Client: The target is VP5 from Microviridae: MILNIYAIRDTKSGYMNPTFELNDAVAMRNFQYACQQTDSMLFACASDFELYQIGWYNTETGSIEDGIPHRFLCSGTDAVMAELNKKE

The starting minibinder is: SRPRRRALRILDLLFLALKNIVASTDPEDPDEKSLAEIRRVLAAMVEHFGHEEARREFARTEGESPAEALRRLARIADEVYERAARRLA

In silico complex, binder last:
């Protein structure tokens, strides 16, 4: 199967360690949760962080493909504000 | 009640996020990105929790410098927070 490769970009220092997720919804949910933890750097400096898709990973072949240009998904500020849209 | 507790939690989250941006912003020479982010968060606070005067104050933008804008936006945030938190408590 193909997984998407995501990374959080710290606009002050570069890309953090990537993650491998099924789709954008999973990656965004995890990023939103992280940015809403009030004791985290991702919350304290949310406007410095951005979520990107940077590639694809084939779990059957071990092949990695680079996604250039990287695809922007949302900012840390957007991730904090996403709590307004949750039902529960 | 559960809806009031959730609303208060969201209000706290937005206010704290806004105050973090303000705290990291030069009060004498605020950059455009920081002001835009503050406006975005405050717009959400005013829309969901604001009172009539806060909405009028937020809409007023004529003849102000970036530093004046930062002070006005931070003051509106404090006023919205104080009043809404008391109402939801």
């Amino acid at each position: 199967m193909i997984l998407n490769i995501y990374a959080i970009r710290d606009t002050k220092s570069g890309y953090m360690n990537p993650t491998f997720e099924l789709n954008d919804a999973v990656a965004m949910r995890n990023f939103q949760y992280a940015c809403q933890q009030t004791d985290s750097m991702l919350f304290a400096c949310a406007s410095d962080f951005e979520l990107y898709q940077i590639g694809w990973y084939n779990t059957e072949t071990g092949s990695i493909e680079d996604g250039i240009p990287h695809r922007f998904l949302c900012s840390g500020t957007d991730a904090v504000m996403a709590e307004l849209n949750k039902k529960e | 009640s559960r809806p009031r507790r959730r609303a208060l939690r969201i209000l706290d989250l937005l206010f704290l996020a806004l105050k973090n941006i303000v705290a990291s912003t030069d009060p004498e020479d605020p950059d455009e990105k920081s002001l835009a982010e503050i406006r975005r968060v405050l717009a959400a606070m005013v829309e969901h929790f604001g009172h009539e005067e806060a909405r009028r104050e937020f809409a007023r933008t004529e003849g102000e410098s970036p530093a004046e804008a930062l002070r006005r936006l931070a003051r509106i945030a404090d006023e919205v927070y104080e009043r809404a938190a008391r109402r939801l408590a």

Consultant: All structures and binding outcomes here are computed predictions, with no assay behind them.

Client: With E37M, R40D and V41T in the binder, is binding tightened or loosened?

Consultant: Greatly loosened, by prediction, with no reliable binding position. In the parent sequence, E37 hydrogen-bonds to target T77, R40 forms a salt bridge with target D78, and V41 grazes the surface. Methionine cannot keep that hydrogen bond, and aspartate would plausibly repel D78.

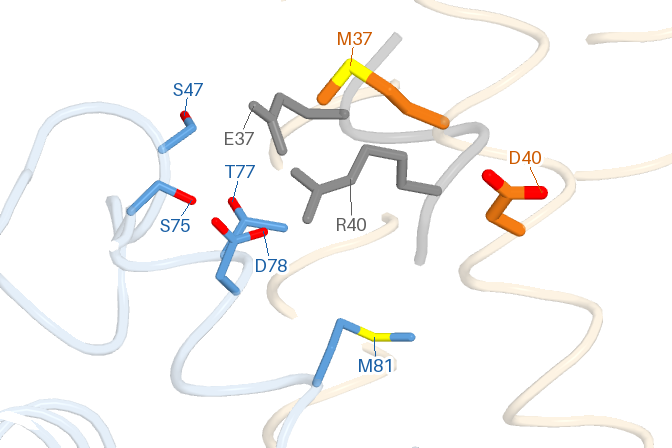
Binder R40D and E37M near target S47, T77, D78 and M81, with old side chains gray, new ones orange and target residues blue. These views use one predicted model apiece and draw its polar contacts as dashes; the discussion ignores those that don't recur across predictions.

Client: What is the expected affinity change for R6K with K33H?

Consultant: A large decrease, with no dependable placement. Binder R6 hydrogen-bonds to the backbone of target E83 and K86, and binder K33 to that of target S47. Lysine keeps the charge but lacks arginine's forked head, which may matter for bridging backbone oxygens.

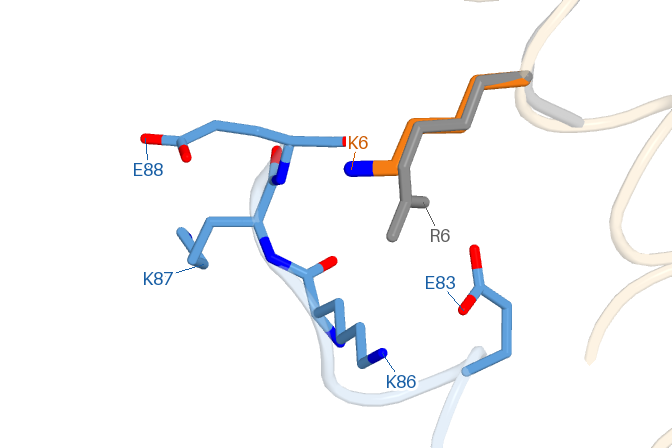
Binder R6K, overlaid on the parent's pose, near target E83, K86 and E88.

Client: Do R6E and R9V disrupt association?

Consultant: Yes, severely, in the prediction, and the binder's position becomes uncertain. Glutamate cannot donate R6's hydrogen bonds, and both replacements remove positive charge near the target's acidic E83, which R9 only brushes.

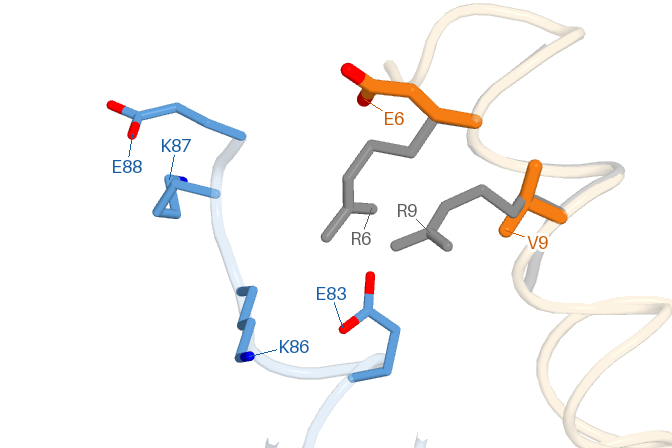
Binder R6E and R9V, overlaid on the parent's pose, near target E83, K86 and E88.

Client: A basic question: what do L13D, L14Q and K33I do to affinity?

Consultant: They sharply reduce predicted affinity, leaving no credible complex. Binder L13 rests against target F43, V80 and E83, and binder L14 against target M81 and L84. Burying polar groups on this mostly oily surface is probably costly, and isoleucine also forfeits K33's hydrogen bond.

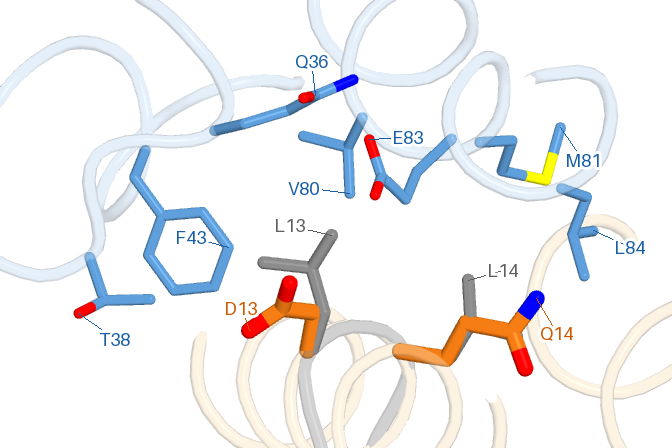
Binder L13D and L14Q, overlaid on the parent's pose, near target F43, V80, M81 and L84.

Client: Tell me whether L14D and A17L affect binding.

Consultant: They seem to: modelled binding weakens greatly, and no clear arrangement emerges. Binder A17 touches target F43, a reasonable neighbor for leucine, so I suspect the charge placed against target M81 and L84.

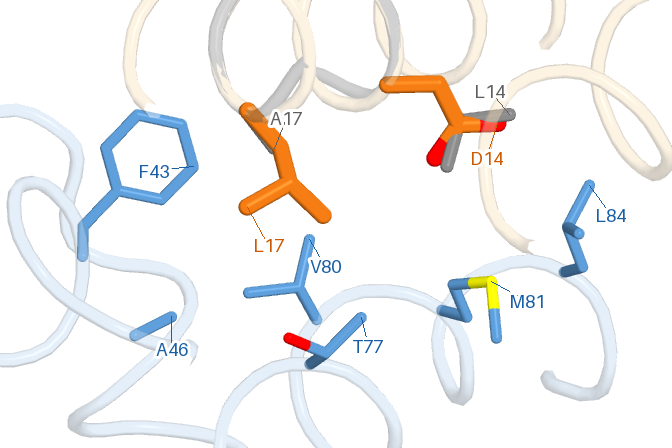
Binder A17L and L14D, overlaid on the parent's pose, near target F43, V80, M81 and L84.

Client: With A17L, N20F and H48F, is binding tightened or loosened?

Consultant: Tightened, by the look of the prediction, and this design becomes the parent sequence. Binder L17 reaches target V80 as well as F43, binder F20 adds target F43 to its contact with target A44, and binder F48 stays against target L84. Fuller hydrophobic coverage probably helps. Leucine's fit here also points toward L14D as the previous design's problem.

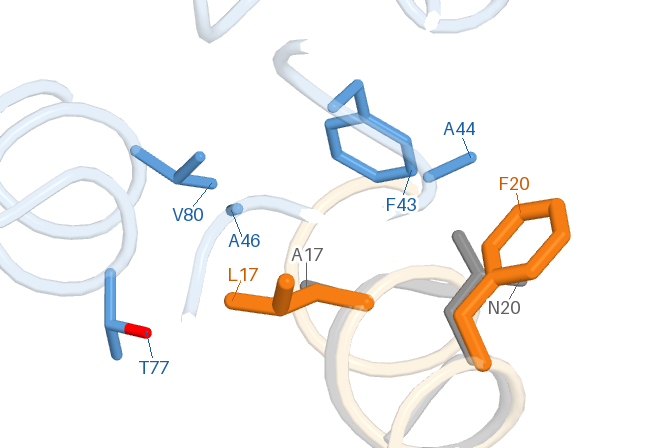
Binder A17L and N20F near target F43, A44 and V80.

Client: What is the expected affinity change for R6Y, A44D and F48Y in the binder?

Consultant: A steep decrease, with no trustworthy docking. Tyrosine is unlikely to reproduce R6's backbone bonds. Binder A44 skims target M81 and L84, and binder F48 leans on L84, so the other replacements bring polar groups to a nonpolar patch.

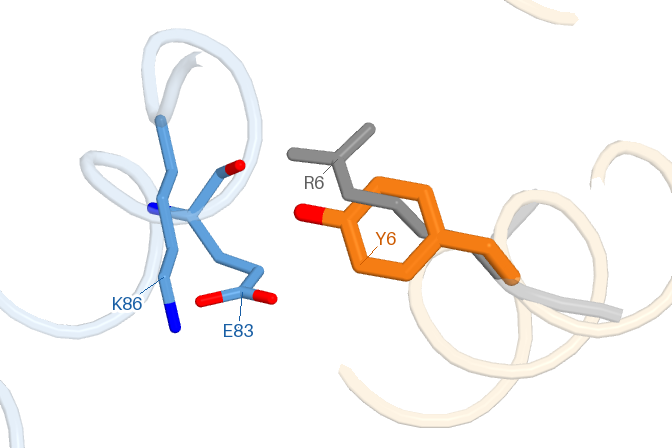
Binder R6Y, overlaid on the parent's pose, near target E83 and K86.

Client: Do R6S, L13I and R40K disrupt association?

Consultant: Yes, predicted association is weaker, though the binder still docks. Binder S6 has no lasting target contact, and binder I13 keeps target F43 but loses Q36, V80 and E83. Those losses are likelier causes than binder K40, which preserves the salt bridge to target D78.

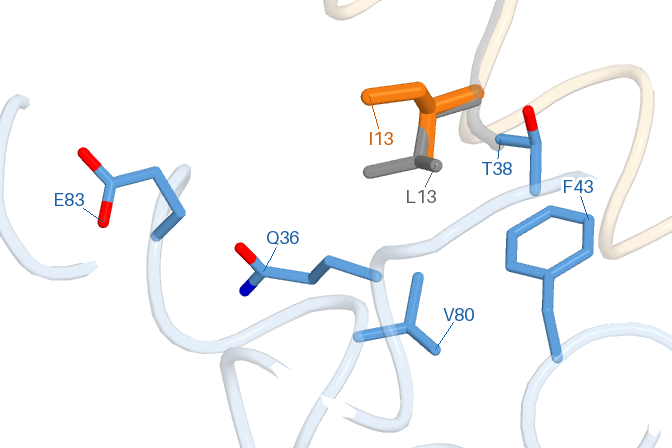
Binder L13I near target Q36, F43, V80 and E83.

Client: What do I21M, S24N and A67R do to affinity?

Consultant: They raise predicted affinity greatly, giving a new parent sequence. None of these positions held a steady target contact before. Now binder M21 lies against target T77, and binder N24 hydrogen-bonds to the backbone of target A44, while binder R67 still makes none. Extending the interface probably explains the gain, though no replacement is isolated.

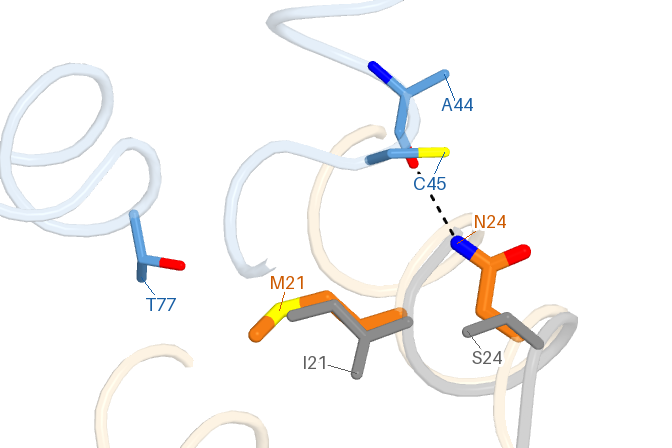
Binder S24N and I21M near target A44, C45 and T77.

Client: Tell me whether R71E, I76V and E79A affect binding.

Consultant: They don't appear to: predicted binding is about the same, so the parent sequence stays. All sit in the binder's fourth helix, without persistent target contact before or after. Binder E37 loses its touch on target S47 at no evident cost.

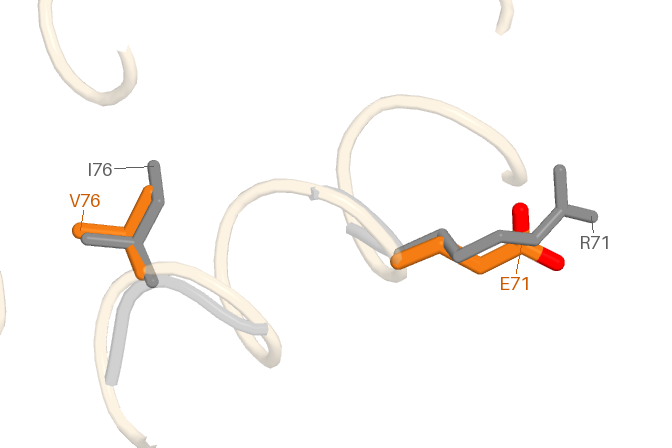
Binder R71E and I76V, with no target residue close enough to draw.

Client: With F20M, M21Q and N24M, is binding tightened or loosened?

Consultant: Loosened, according to the prediction. Binder M20 keeps target A44 but loses F43, binder Q21 only grazes target T77, and binder M24 trades the backbone hydrogen bond for contact with target C45. That new contact apparently cannot repay the losses.

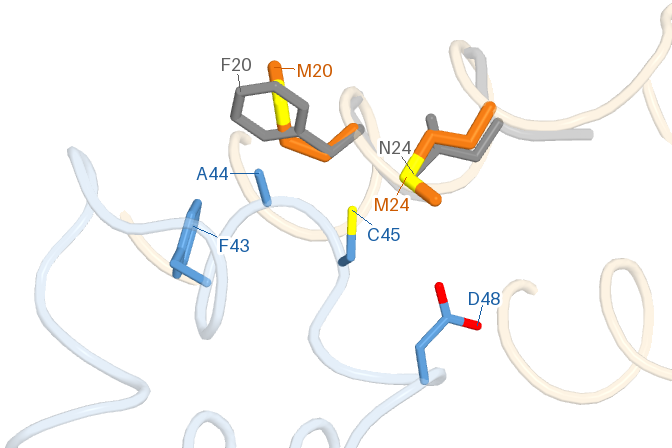
Binder F20M and N24M near target F43, A44 and C45.

Client: What is the expected affinity change for R6L, I10V and E37D?

Consultant: A large decrease, with the placement unresolved. Leucine can make neither R6's backbone bonds nor its current salt bridge to target E88. The other replacements shorten side chains, possibly pulling binder position 10 from target E83 and L84, and position 37 from target T77.

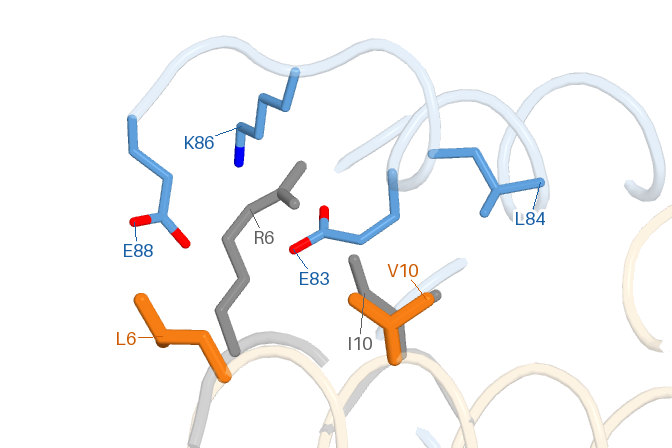
Binder R6L and I10V, overlaid on the parent's pose, near target E83, L84, K86 and E88.

Client: Do L13R, L17H and F20Y disrupt association?

Consultant: Yes, badly, in the prediction, which yields no convincing complex. The original side chains all touch target F43, and both leucines also touch target V80. Each replacement adds charge or polarity where hydrocarbon seems preferred.

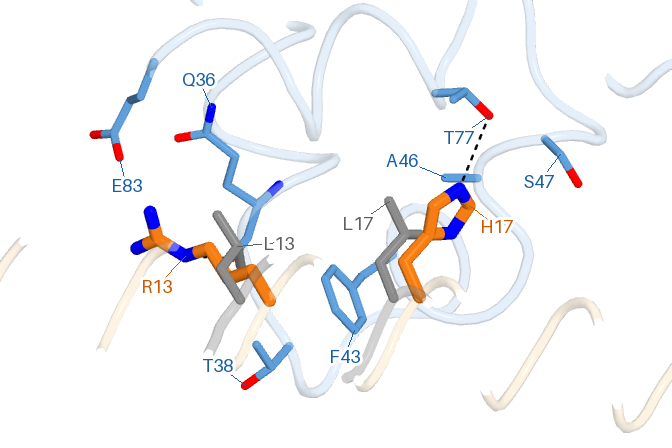
Binder L13R and L17H near target Q36, F43, S47 and E83.

Client: What do R6Y and V41G do to affinity?

Consultant: They reduce it greatly, by prediction, and docking is unreliable. Binder R6's bonds to target E83, K86 and E88 are again at stake. Binder V41 only skirts target T77 and M81, but glycine could destabilize its helix.

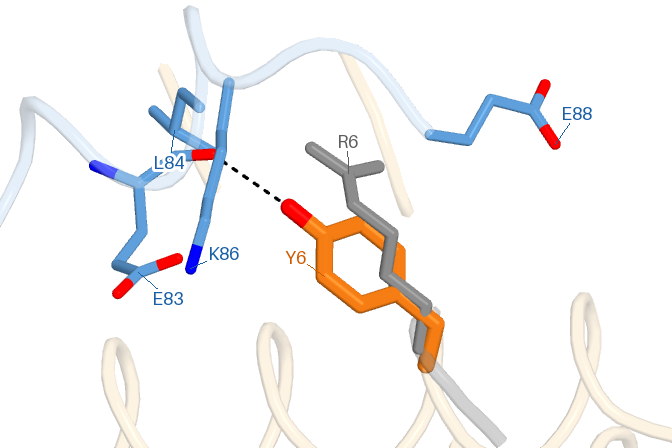
Binder R6Y near target E83, L84, K86 and E88.

Client: Tell me whether L13I, L14F and F20H affect binding.

Consultant: They seem to: computed binding weakens drastically, with no settled position. Binder I13 covered less of the target earlier, phenylalanine may crowd target L84, and histidine is a more polar partner for target F43. Shape may matter alongside hydrophobicity.

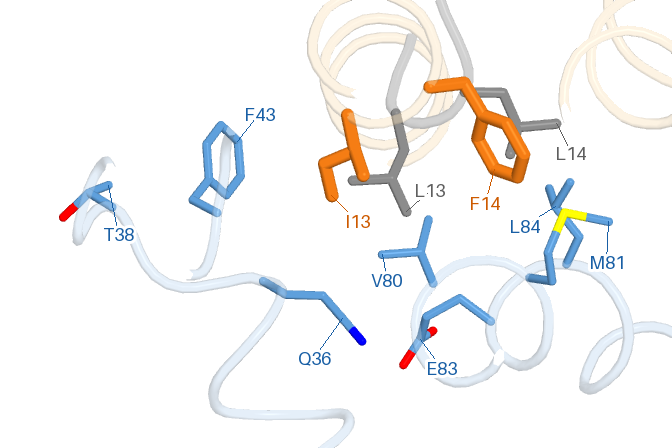
Binder L13I and L14F near target F43, V80, M81 and L84.

Client: With R40Q and A44Q in the binder, is binding tightened or loosened?

Consultant: Much loosened, the prediction suggests. Binder Q40 swaps the salt bridge to target D78 for a hydrogen bond, and binder E37 shifts its bond from target T77 to S47. Binder Q44 presses more fully on target M81 and L84, but brings a polar amide. Losing the charge pair plausibly outweighs the added contact.

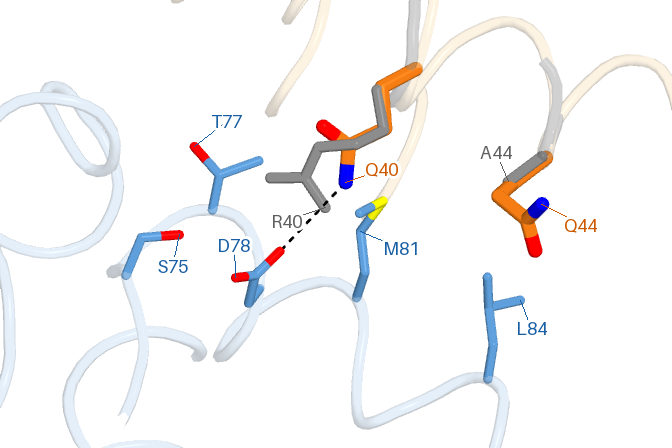
Binder R40Q and A44Q near target T77, D78, M81 and L84.

Client: What is the expected affinity change for L13F, L17V and F20E?

Consultant: A large decrease, and the binder shifts. Its F13 reaches additional target residues, but its V17 leaves target F43 and V80, and its E20 has no stable contact. Binder R6 finds new partners while losing its original backbone bonds. One larger side chain apparently cannot replace the distributed fit.

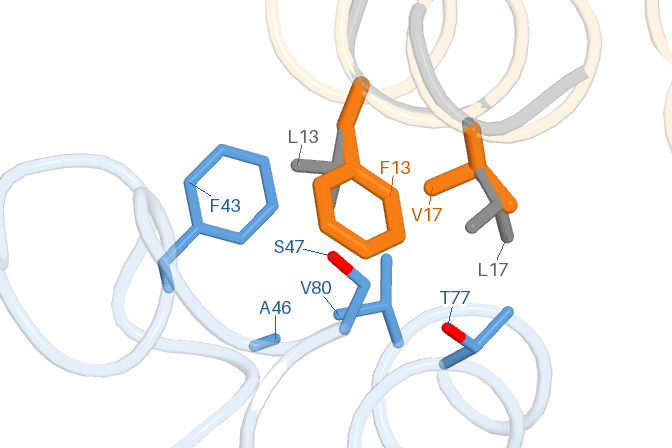
Binder L13F and L17V, with the old binder overlaid on the new pose, near target F43, S47, T77 and V80.

Client: Do R9Y and H51D disrupt association?

Consultant: No, predicted association is promoted, and both are kept. Binder Y9 lies against target E83, replacing R9's salt bridge, and binder R6 gains a backbone bond to target L84. Binder position 51, in a loop, has no sustained target contact either way. With minor contacts lost elsewhere, the contacts only partly explain the gain.

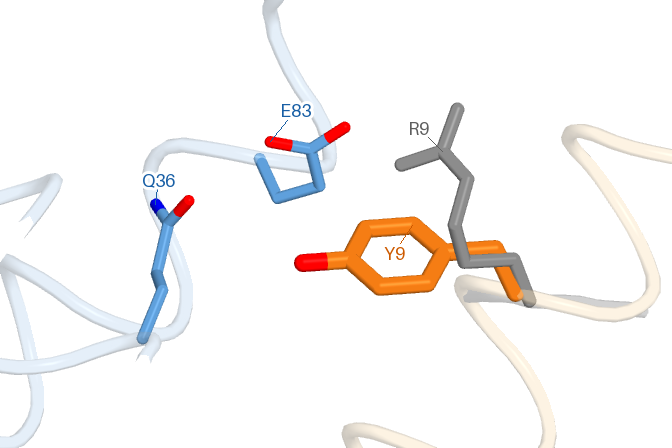
Binder R9Y near target Q36 and E83.

Client: Which design is best overall?

Consultant: This last one, predicted to bind far better than the start, with a confidently modelled interface. It carries R9Y, A17L, N20F, I21M, S24N, H48F, H51D and A67R: SRPRRRALYILDLLFLLLKFMVANTDPEDPDEKSLAEIRRVLAAMVEFFGDEEARREFARTEGESPREALRRLARIADEVYERAARRLA

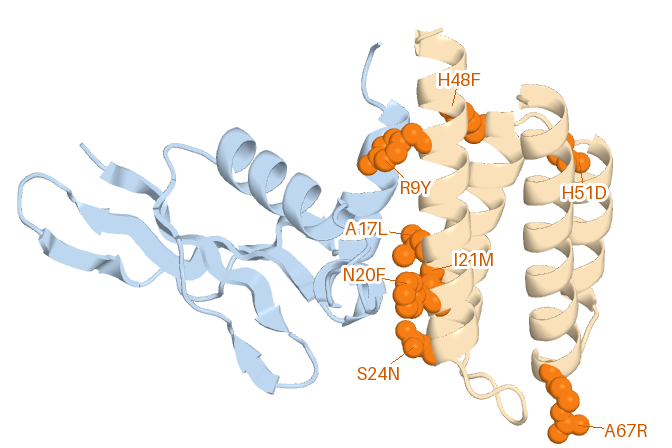
The final complex, target pale blue and binder pale orange, with side chains that differ from the start as orange spheres.

Client: What does this target want from a binder?

Consultant: The predictions favor well-fitted hydrophobic side chains over target F43, V80, M81 and L84: binder L13, L17 and F20 around F43, I10, L14 and F48 against L84, and V41 against M81. Binder L16 covers target T38 and F43, and binder Y9 meets target E83.

Around that patch, they favor polar anchors: binder R6 donating hydrogen bonds to the backbone of target E83, L84 and K86, binder N24 to that of target A44, binder E37 bonding to target T77, and a positive charge at binder position 40 facing target D78.

They argue against charged or polar groups in the hydrophobic patch, reshaping L13, replacing R6 and removing the charge at 40. Since replacements always come in groups, these preferences are inferred from the overall pattern.